# Fitting a nanobody to a streptococcal PH domain

A lone tryptophan lies among the strands of this site, with aspartates nearby and loops around it. It belongs to our target, a bacterial pleckstrin homology domain-containing protein from Streptococcus acidominimus.

Target sequence: MGLLSDFIKNIGQAEKKKIEEHLNELLLPTEQMTATFDFTSDIMIFTDRRLIWVDKQRIGNNRIYYKSFPYRSISHFEIEIYGVGKFKFWTLASTEPVISMTILDVKTAFAFQRAFAEVVSN

Starting nanobody: QVQLQESGGGTVQPGGSLKLSCSAAPELASRADIYGWFRQAPGQEREFVAGINVRSGSTYYADSVKGRFTISRDNAMNAVYLQMNSVKAEDTAVYYCAAIVRSRGDDSPDQFVYWGQGTQVTVSS

Here is the predicted structure of the unmutated complex.
């Protein structure tokens, strides 16, 4: 039973397995994944403690790049809807968005925004 | 300065087929990460139809068109296609080609969406 195998596109099988192995090591013993969004250029993973971002565009040469954002570190976010959803968020320490994403399906963009709002508004 | 140009729109009977094409200007094509097809019916919001990742070739479809429409790409021609099969009245819309590109650099946190001018598809008996 793979944590991500049924949800992830645009990466090879070997890379999927490696990400799943890494997640087993990255997650704290009591930490649980609560939602996963597979976007064209990114994977966004919600846990009960933090947001984990995976950069699909930089996978290669035995390298996979991850960023973790504790929910309390996030200051605000922005969504623009115009044919696509354009989503950005900031941390308390940043003046520029730390992540900027384009979500092709607006329905998916609203679902993601709702999940994001749920975890950062608490 | 047209960056994306759609063609192939027209009238088609329910159950029929139509193929849309989109050509991208070379400078835009060199920067595009994703091409997509979107549509807008009168009085409705523009909605996603299909997308293709330039590097991986992986495809994405809205549930309403899955199994009926196919997006494809010709790298040499900088062209993106939408094969529309088994069309329904609800497929009537203006269809737009889109390209998602990174702003100027490889580490830019922002992305830009370029839109074509649209081509009308009408499904009528």

All structures and outcomes here are model predictions, untested by experiment. Numbering runs sequentially along each chain, without an antibody scheme. A script chose the nanobody substitutions, and each step was compared with the parent, the best design up to then.

## 1. Ser58→Arg + Tyr60→Phe

Both positions lay in CDR2, with unknown contacts because the starting design had no reliable docking geometry. Modeling suggested that the pair left binding about the same. Placement remained uncertain, and the parent stayed.

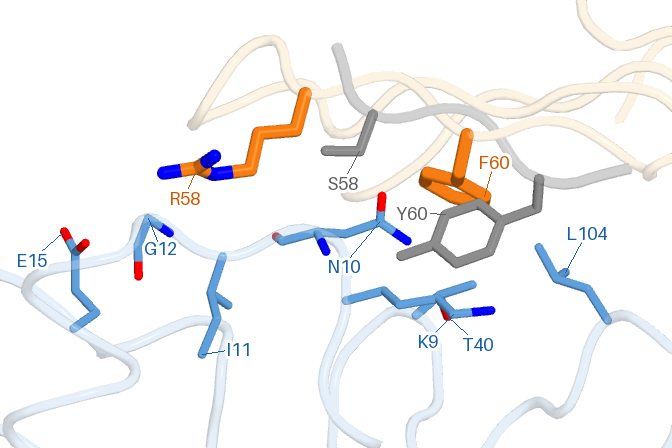
Ser58→Arg + Tyr60→Phe near target Asn10 and Thr40, with old side chains gray, new ones orange and target residues blue. Each close-up shows one of several predicted models, with close polar atoms joined by dashes; the text goes by what most predictions agree on, which may be fewer bonds.

## 2. Ser58→Asn + Ile100→Met

Neither CDR2's Ser58 nor CDR3's Ile100 had an established partner. With these substitutions, recognition was expected to deteriorate. There was still no trustworthy complex to explain why, and both were dropped.

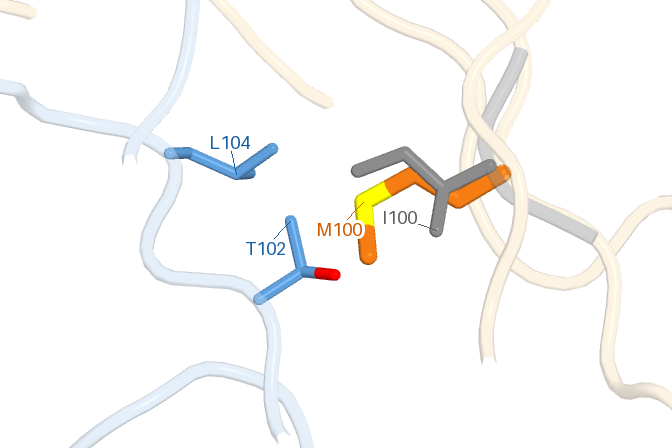
Ile100→Met near target Thr102 and Leu104.

## 3. Asp110→Thr + Val113→Leu

This step removed a charge and enlarged a hydrophobic side chain in CDR3, where contacts were still undefined. The variant showed poorer predicted binding. It too lacked a dependable placement and was set aside.

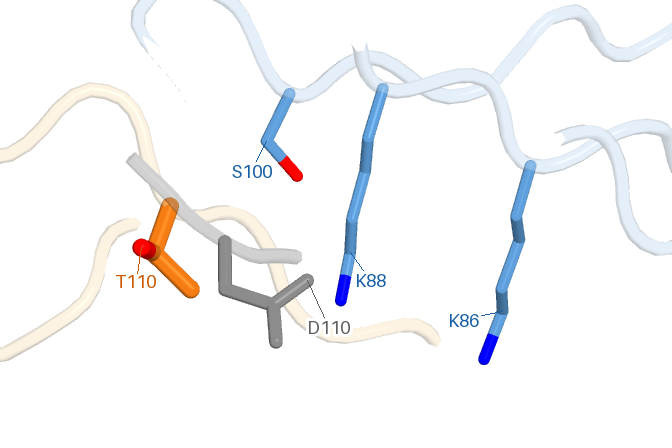
Asp110→Thr near target Lys86, Lys88 and Ser100.

## 4. Pro109→Val + Gln111→Asp

These CDR3 residues also had no known partners. Computed binding went up sharply, and the variant became the parent.

A defined complex emerged. Val109 packed against target Trp53 and Ile99 and made backbone-to-backbone hydrogen bonds with Val98 and Ser100. Asp111 continued that pairing at target Ser100, touched Met101, and hydrogen-bonded with Lys86 and Thr102, despite sitting near the like-charged Asp42. Proline lacks a backbone NH, so replacing it plausibly helped CDR3 pair with the target strand, though neither substitution was tested alone.

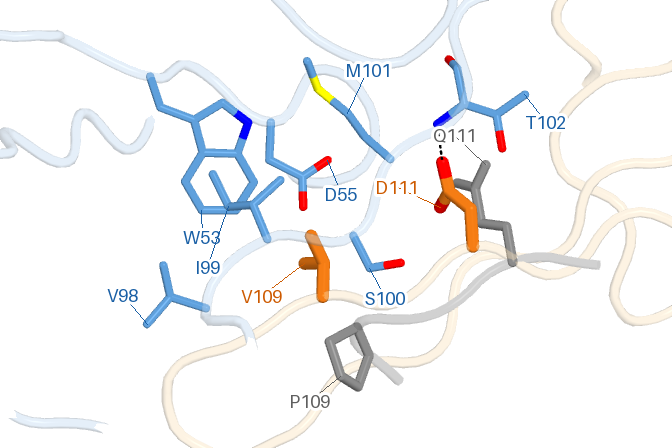
Pro109→Val + Gln111→Asp beside target Trp53 and Val98 through Thr102.

## 5. Asn53→Leu + Tyr60→Asn

In CDR2, Asn53 hydrogen-bonded to the backbone of target Thr40, while Tyr60 rested on Asn10 and Thr40. Once both were replaced, the modeled interaction was badly undermined, and the parent stood.

Leu53 lay against target Ser41, Lys56 and Gln57, and Asn60 hydrogen-bonded to Thr40. Losing the ring while putting a greasy side chain among polar ones may have been costly.

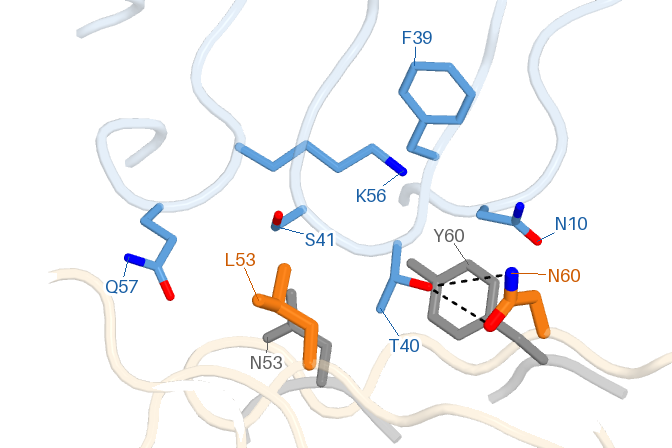
Asn53→Leu + Tyr60→Asn among target Asn10, Thr40, Lys56 and Gln57.

## 6. Arg55→Asn + Arg102→His

CDR2's Arg55 only grazed target Gln57, whereas CDR3's Arg102 formed salt bridges with Asp42 and Asp55 and bonded to Ser41's backbone. The modeled complex suggested much looser binding, so the pair was discarded.

Asn55 still skimmed target Gln57. His102 reached Ser41 and Gln57 but bridged neither aspartate, probably because histidine is shorter and mostly neutral.

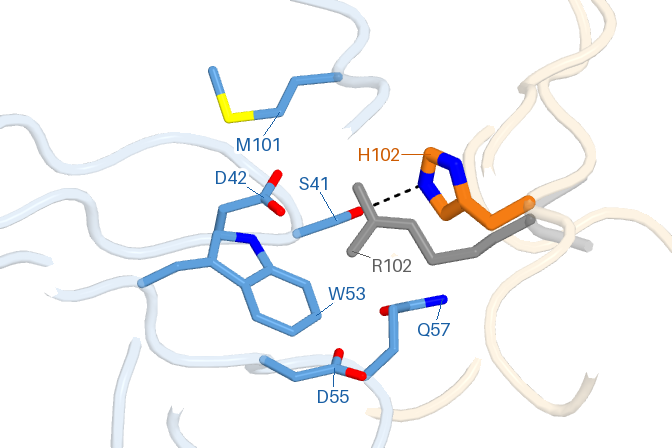
Arg102→His near target Ser41, Asp42 and Asp55.

## 7. Asn53→Ser + Val109→Thr

Asn53 held the backbone of target Thr40, and Val109 lay on Trp53 and Ile99 while pairing with the strand. Recognition was predicted to deteriorate greatly, and the parent was retained.

Ser53 found no consistent partner. Thr109 kept a backbone hydrogen bond to target Ser100 but lost the packing and the Val98 link. Threonine resembles valine in shape, but its hydroxyl may suit this hydrophobic spot poorly.

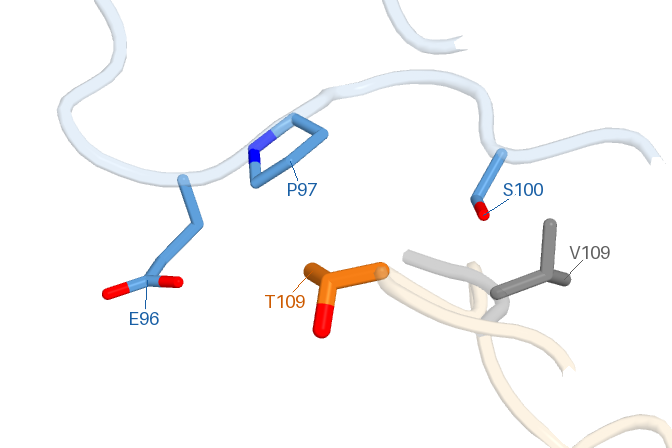
Val109→Thr near target Pro97 and Ser100, with the old binder overlaid on the new pose.

## 8. Arg104→Tyr + Ser108→Thr

In CDR3, Arg104 formed a salt bridge with target Asp55 but sat close to the positive Arg58, and Ser108 leaned on Val98. This variant showed better predicted binding and became the parent.

Tyr104 hydrogen-bonded to target Asp55 and packed against both it and Arg58. Thr108 only brushed Pro97 and Val98, and Val109 lost touch with target Ile99. A neutral ring may have relieved repulsion while keeping a polar link, though the credit cannot be split.

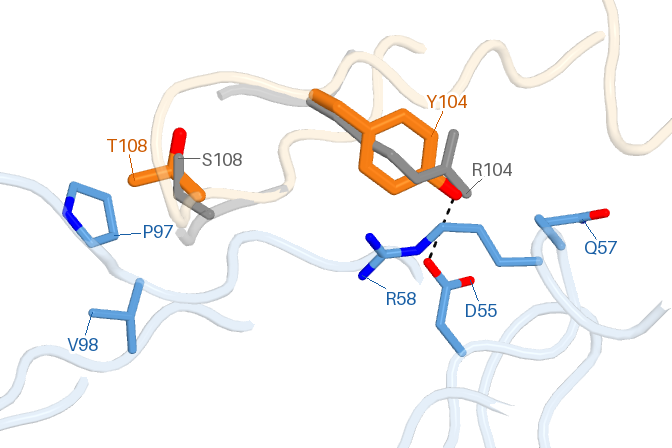
Arg104→Tyr + Ser108→Thr near target Asp55, Arg58, Pro97 and Val98.

## 9. Asn53→Ser + Tyr60→Trp

Asn53 still bonded to target Thr40's backbone, while Tyr60 covered Asn10 and Thr40 and now hydrogen-bonded to Lys56. Computed binding went up, and both substitutions were carried forward.

Ser53 hydrogen-bonded to target Asn10, and Trp60 spread across Lys9, Asn10 and Thr40. Framework Arg46 also engaged target Tyr82. The larger ring may have seated CDR2 better. Serine's acceptability here hints that Thr109 was the trouble in step 7, although the backgrounds differed.

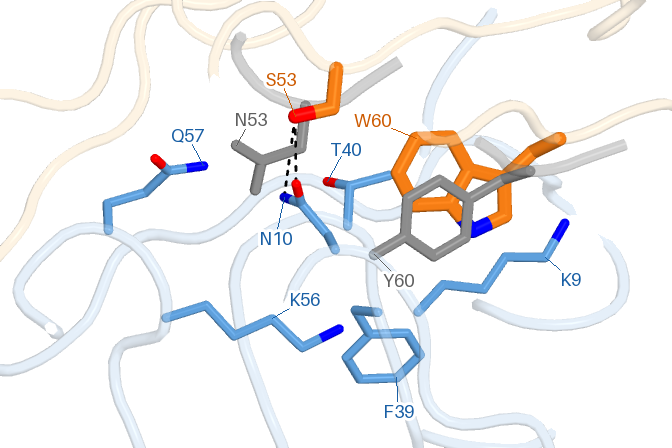
Asn53→Ser + Tyr60→Trp beside target Lys9, Asn10 and Thr40.

## 10. Ser53→Lys + Arg102→Gln

Ser53 bonded to target Asn10, and Arg102 bridged Asp42 and Asp55. Once they were exchanged, the predicted interaction was severely weakened, so neither substitution was kept.

Both new residues hydrogen-bonded to target Ser41, but the salt bridges vanished, as did Arg55's hold on target Asn10. As in step 6, the acidic pair probably missed its positive partner.

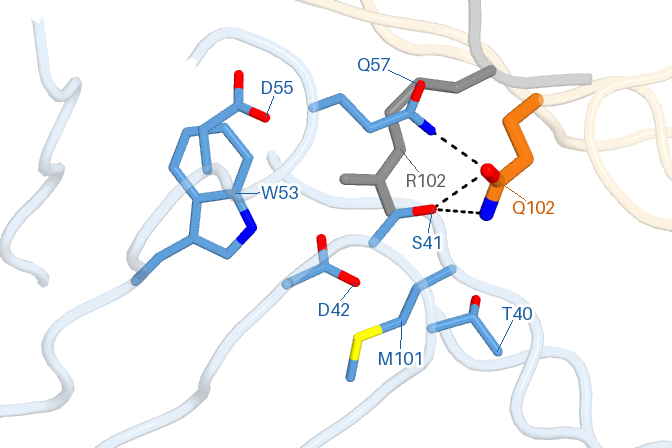
Arg102→Gln near target Ser41, Asp42 and Asp55.

## 11. Ile34→Val + Ser56→Arg

CDR1's Ile34 touched target Thr40, and CDR2's Ser56 hydrogen-bonded to Asn10. The modeled complex suggested essentially unchanged binding, and the parent stayed.

Val34 kept the contact with target Thr40. Arg56 lay along Asn10 and Ile11 and formed a salt bridge with Glu15, but neighboring Arg55 let go of target Asn10. Gains and losses may have canceled.

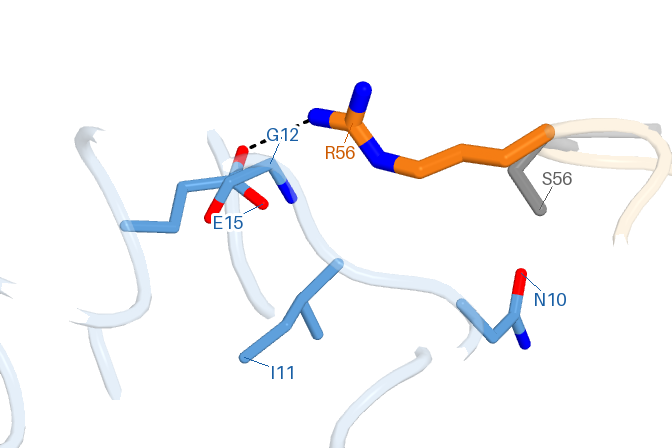
Ser56→Arg near target Asn10, Ile11 and Glu15.

## 12. Tyr104→Arg + Asp111→Gln

Tyr104 lay on target Asp55 and Arg58, while Asp111 gripped the strand from Ser100 to Thr102. With both reverted, recognition was expected to deteriorate drastically, and the variant was dropped.

The nanobody no longer docked convincingly. Because Arg104 had been compatible with a defined complex earlier, suspicion falls mainly on losing Asp111.

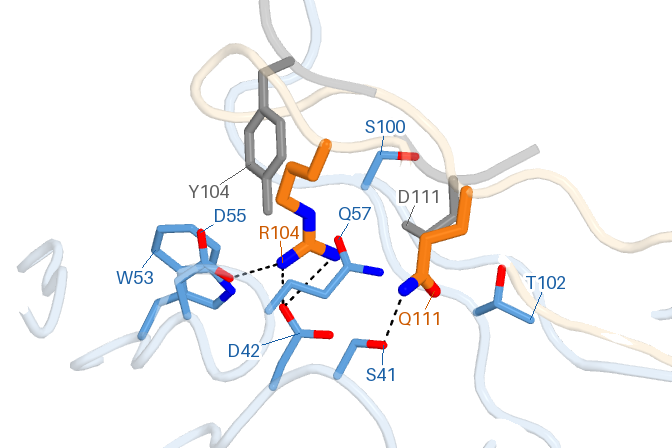
Tyr104→Arg + Asp111→Gln near target Asp42, Asp55, Ser100 and Thr102.

## 13. Ile34→Gln + Ser58→His

Ile34 rested on target Thr40, and Ser58 hydrogen-bonded to Asn10's backbone. The variant showed far poorer predicted binding and was not kept.

Gln34 added a hydrogen bond to target Thr40, while His58 packed on Lys9 and Asn10 without serine's bond. Arg55 lost its bond to target Asn10, and Arg46 left target Tyr82. Bulkier side chains may have shifted the fit.

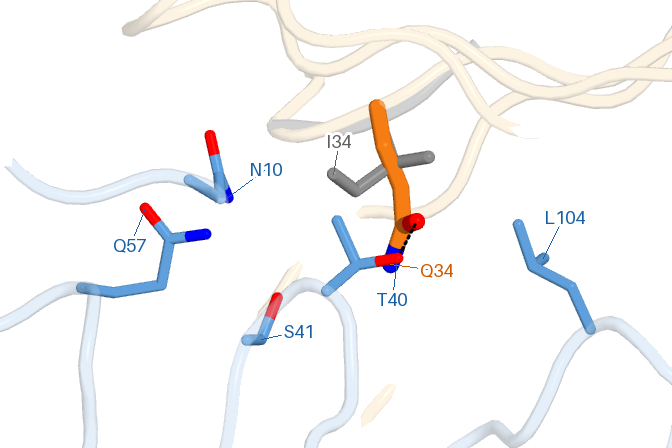
Ile34→Gln near target Thr40 and Ser41.

## 14. Tyr104→Lys + Val109→Trp

Tyr104 contacted target Asp55 and Arg58, and Val109 sat on Trp53 while pairing with Val98 and Ser100. Computed binding went down steeply, leaving the parent in place.

Lys104 made no lasting contact. Trp109 still touched target Trp53 and bonded to Ser100, but the Val98 pairing was gone. Its bulk may have disturbed the strand, while lysine brought positive charge back toward target Arg58.

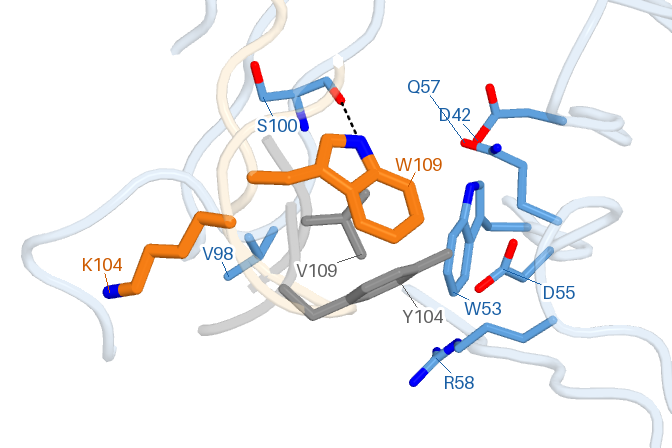
Tyr104→Lys + Val109→Trp near target Trp53, Asp55, Arg58 and Val98.

## 15. Gly51→Met + Arg55→Met

In CDR2, Gly51 was just within reach of target Leu104, and Arg55 hydrogen-bonded to the backbones of Asn10 and Ile59. Once both became methionine, the modeled interaction was heavily undermined, and the pair was rejected.

Met51 packed against target Thr40 and Leu104, but Met55 merely brushed Lys56 and Gln57, and Arg46 lost target Tyr82. Methionine cannot replace arginine's hydrogen bonds, and filling the glycine's space may have added crowding.

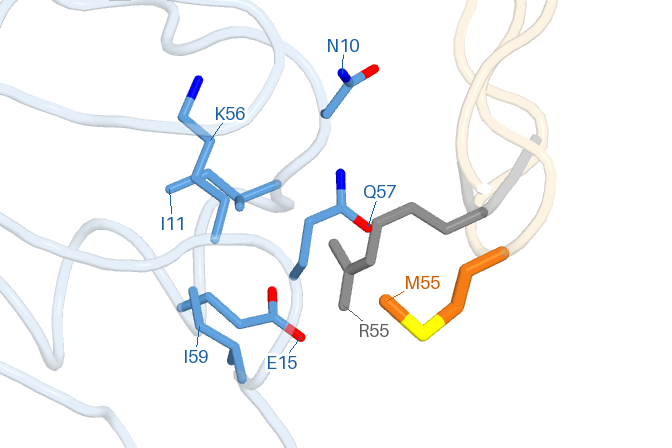
Arg55→Met near target Asn10, Lys56, Gln57 and Ile59.

## What this target wants

The best design came from step 9. It carried Ser53, Trp60, Tyr104, Thr108, Val109 and Asp111, with a confidently modeled interface and far better predicted binding than the start.

Final nanobody: QVQLQESGGGTVQPGGSLKLSCSAAPELASRADIYGWFRQAPGQEREFVAGISVRSGSTWYADSVKGRFTISRDNAMNAVYLQMNSVKAEDTAVYYCAAIVRSYGDDTVDDFVYWGQGTQVTVSS

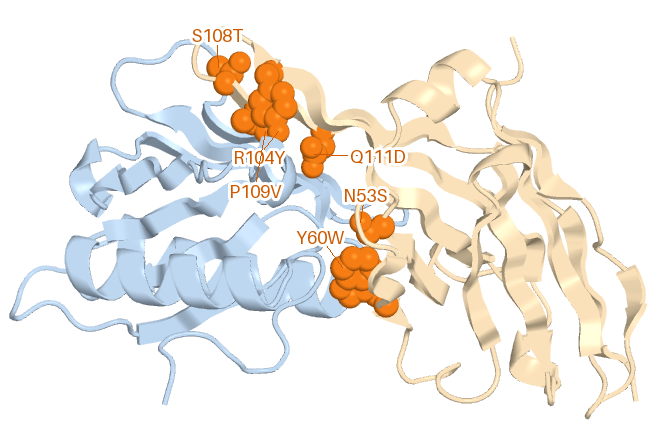
The final complex, with the target pale blue, the binder pale orange and side chains that differ from the start as orange spheres.

Substitutions came in pairs, so single-position preferences are inferences. The predictions favor a CDR3 that pairs with the target strand from Val98 to Thr102, with a compact hydrophobic residue at 109 against target Trp53 and aspartate at 111. They favor arginine at binder position 102 for target Asp42 and Asp55, and a neutral, hydrogen-bonding ring at 104 beside target Asp55 and Arg58.

In CDR2, they favor a large aromatic at 60, with Arg55 and small polar residues at 53 and 58 holding target Asn10. Position 56 tolerated arginine, and CDR1's position 34 suited isoleucine or valine. Framework Phe38, Arg46 and Trp115, never varied, covered the target loop from Tyr82 to Val84.

The models argue against proline, threonine or tryptophan at binder position 109, losing the charge at 102, a positive charge at 104, and long side chains at 51 or 53. Above all, avoid buying a new contact at the cost of the strand pairing or the hydrogen bonds around target Asn10.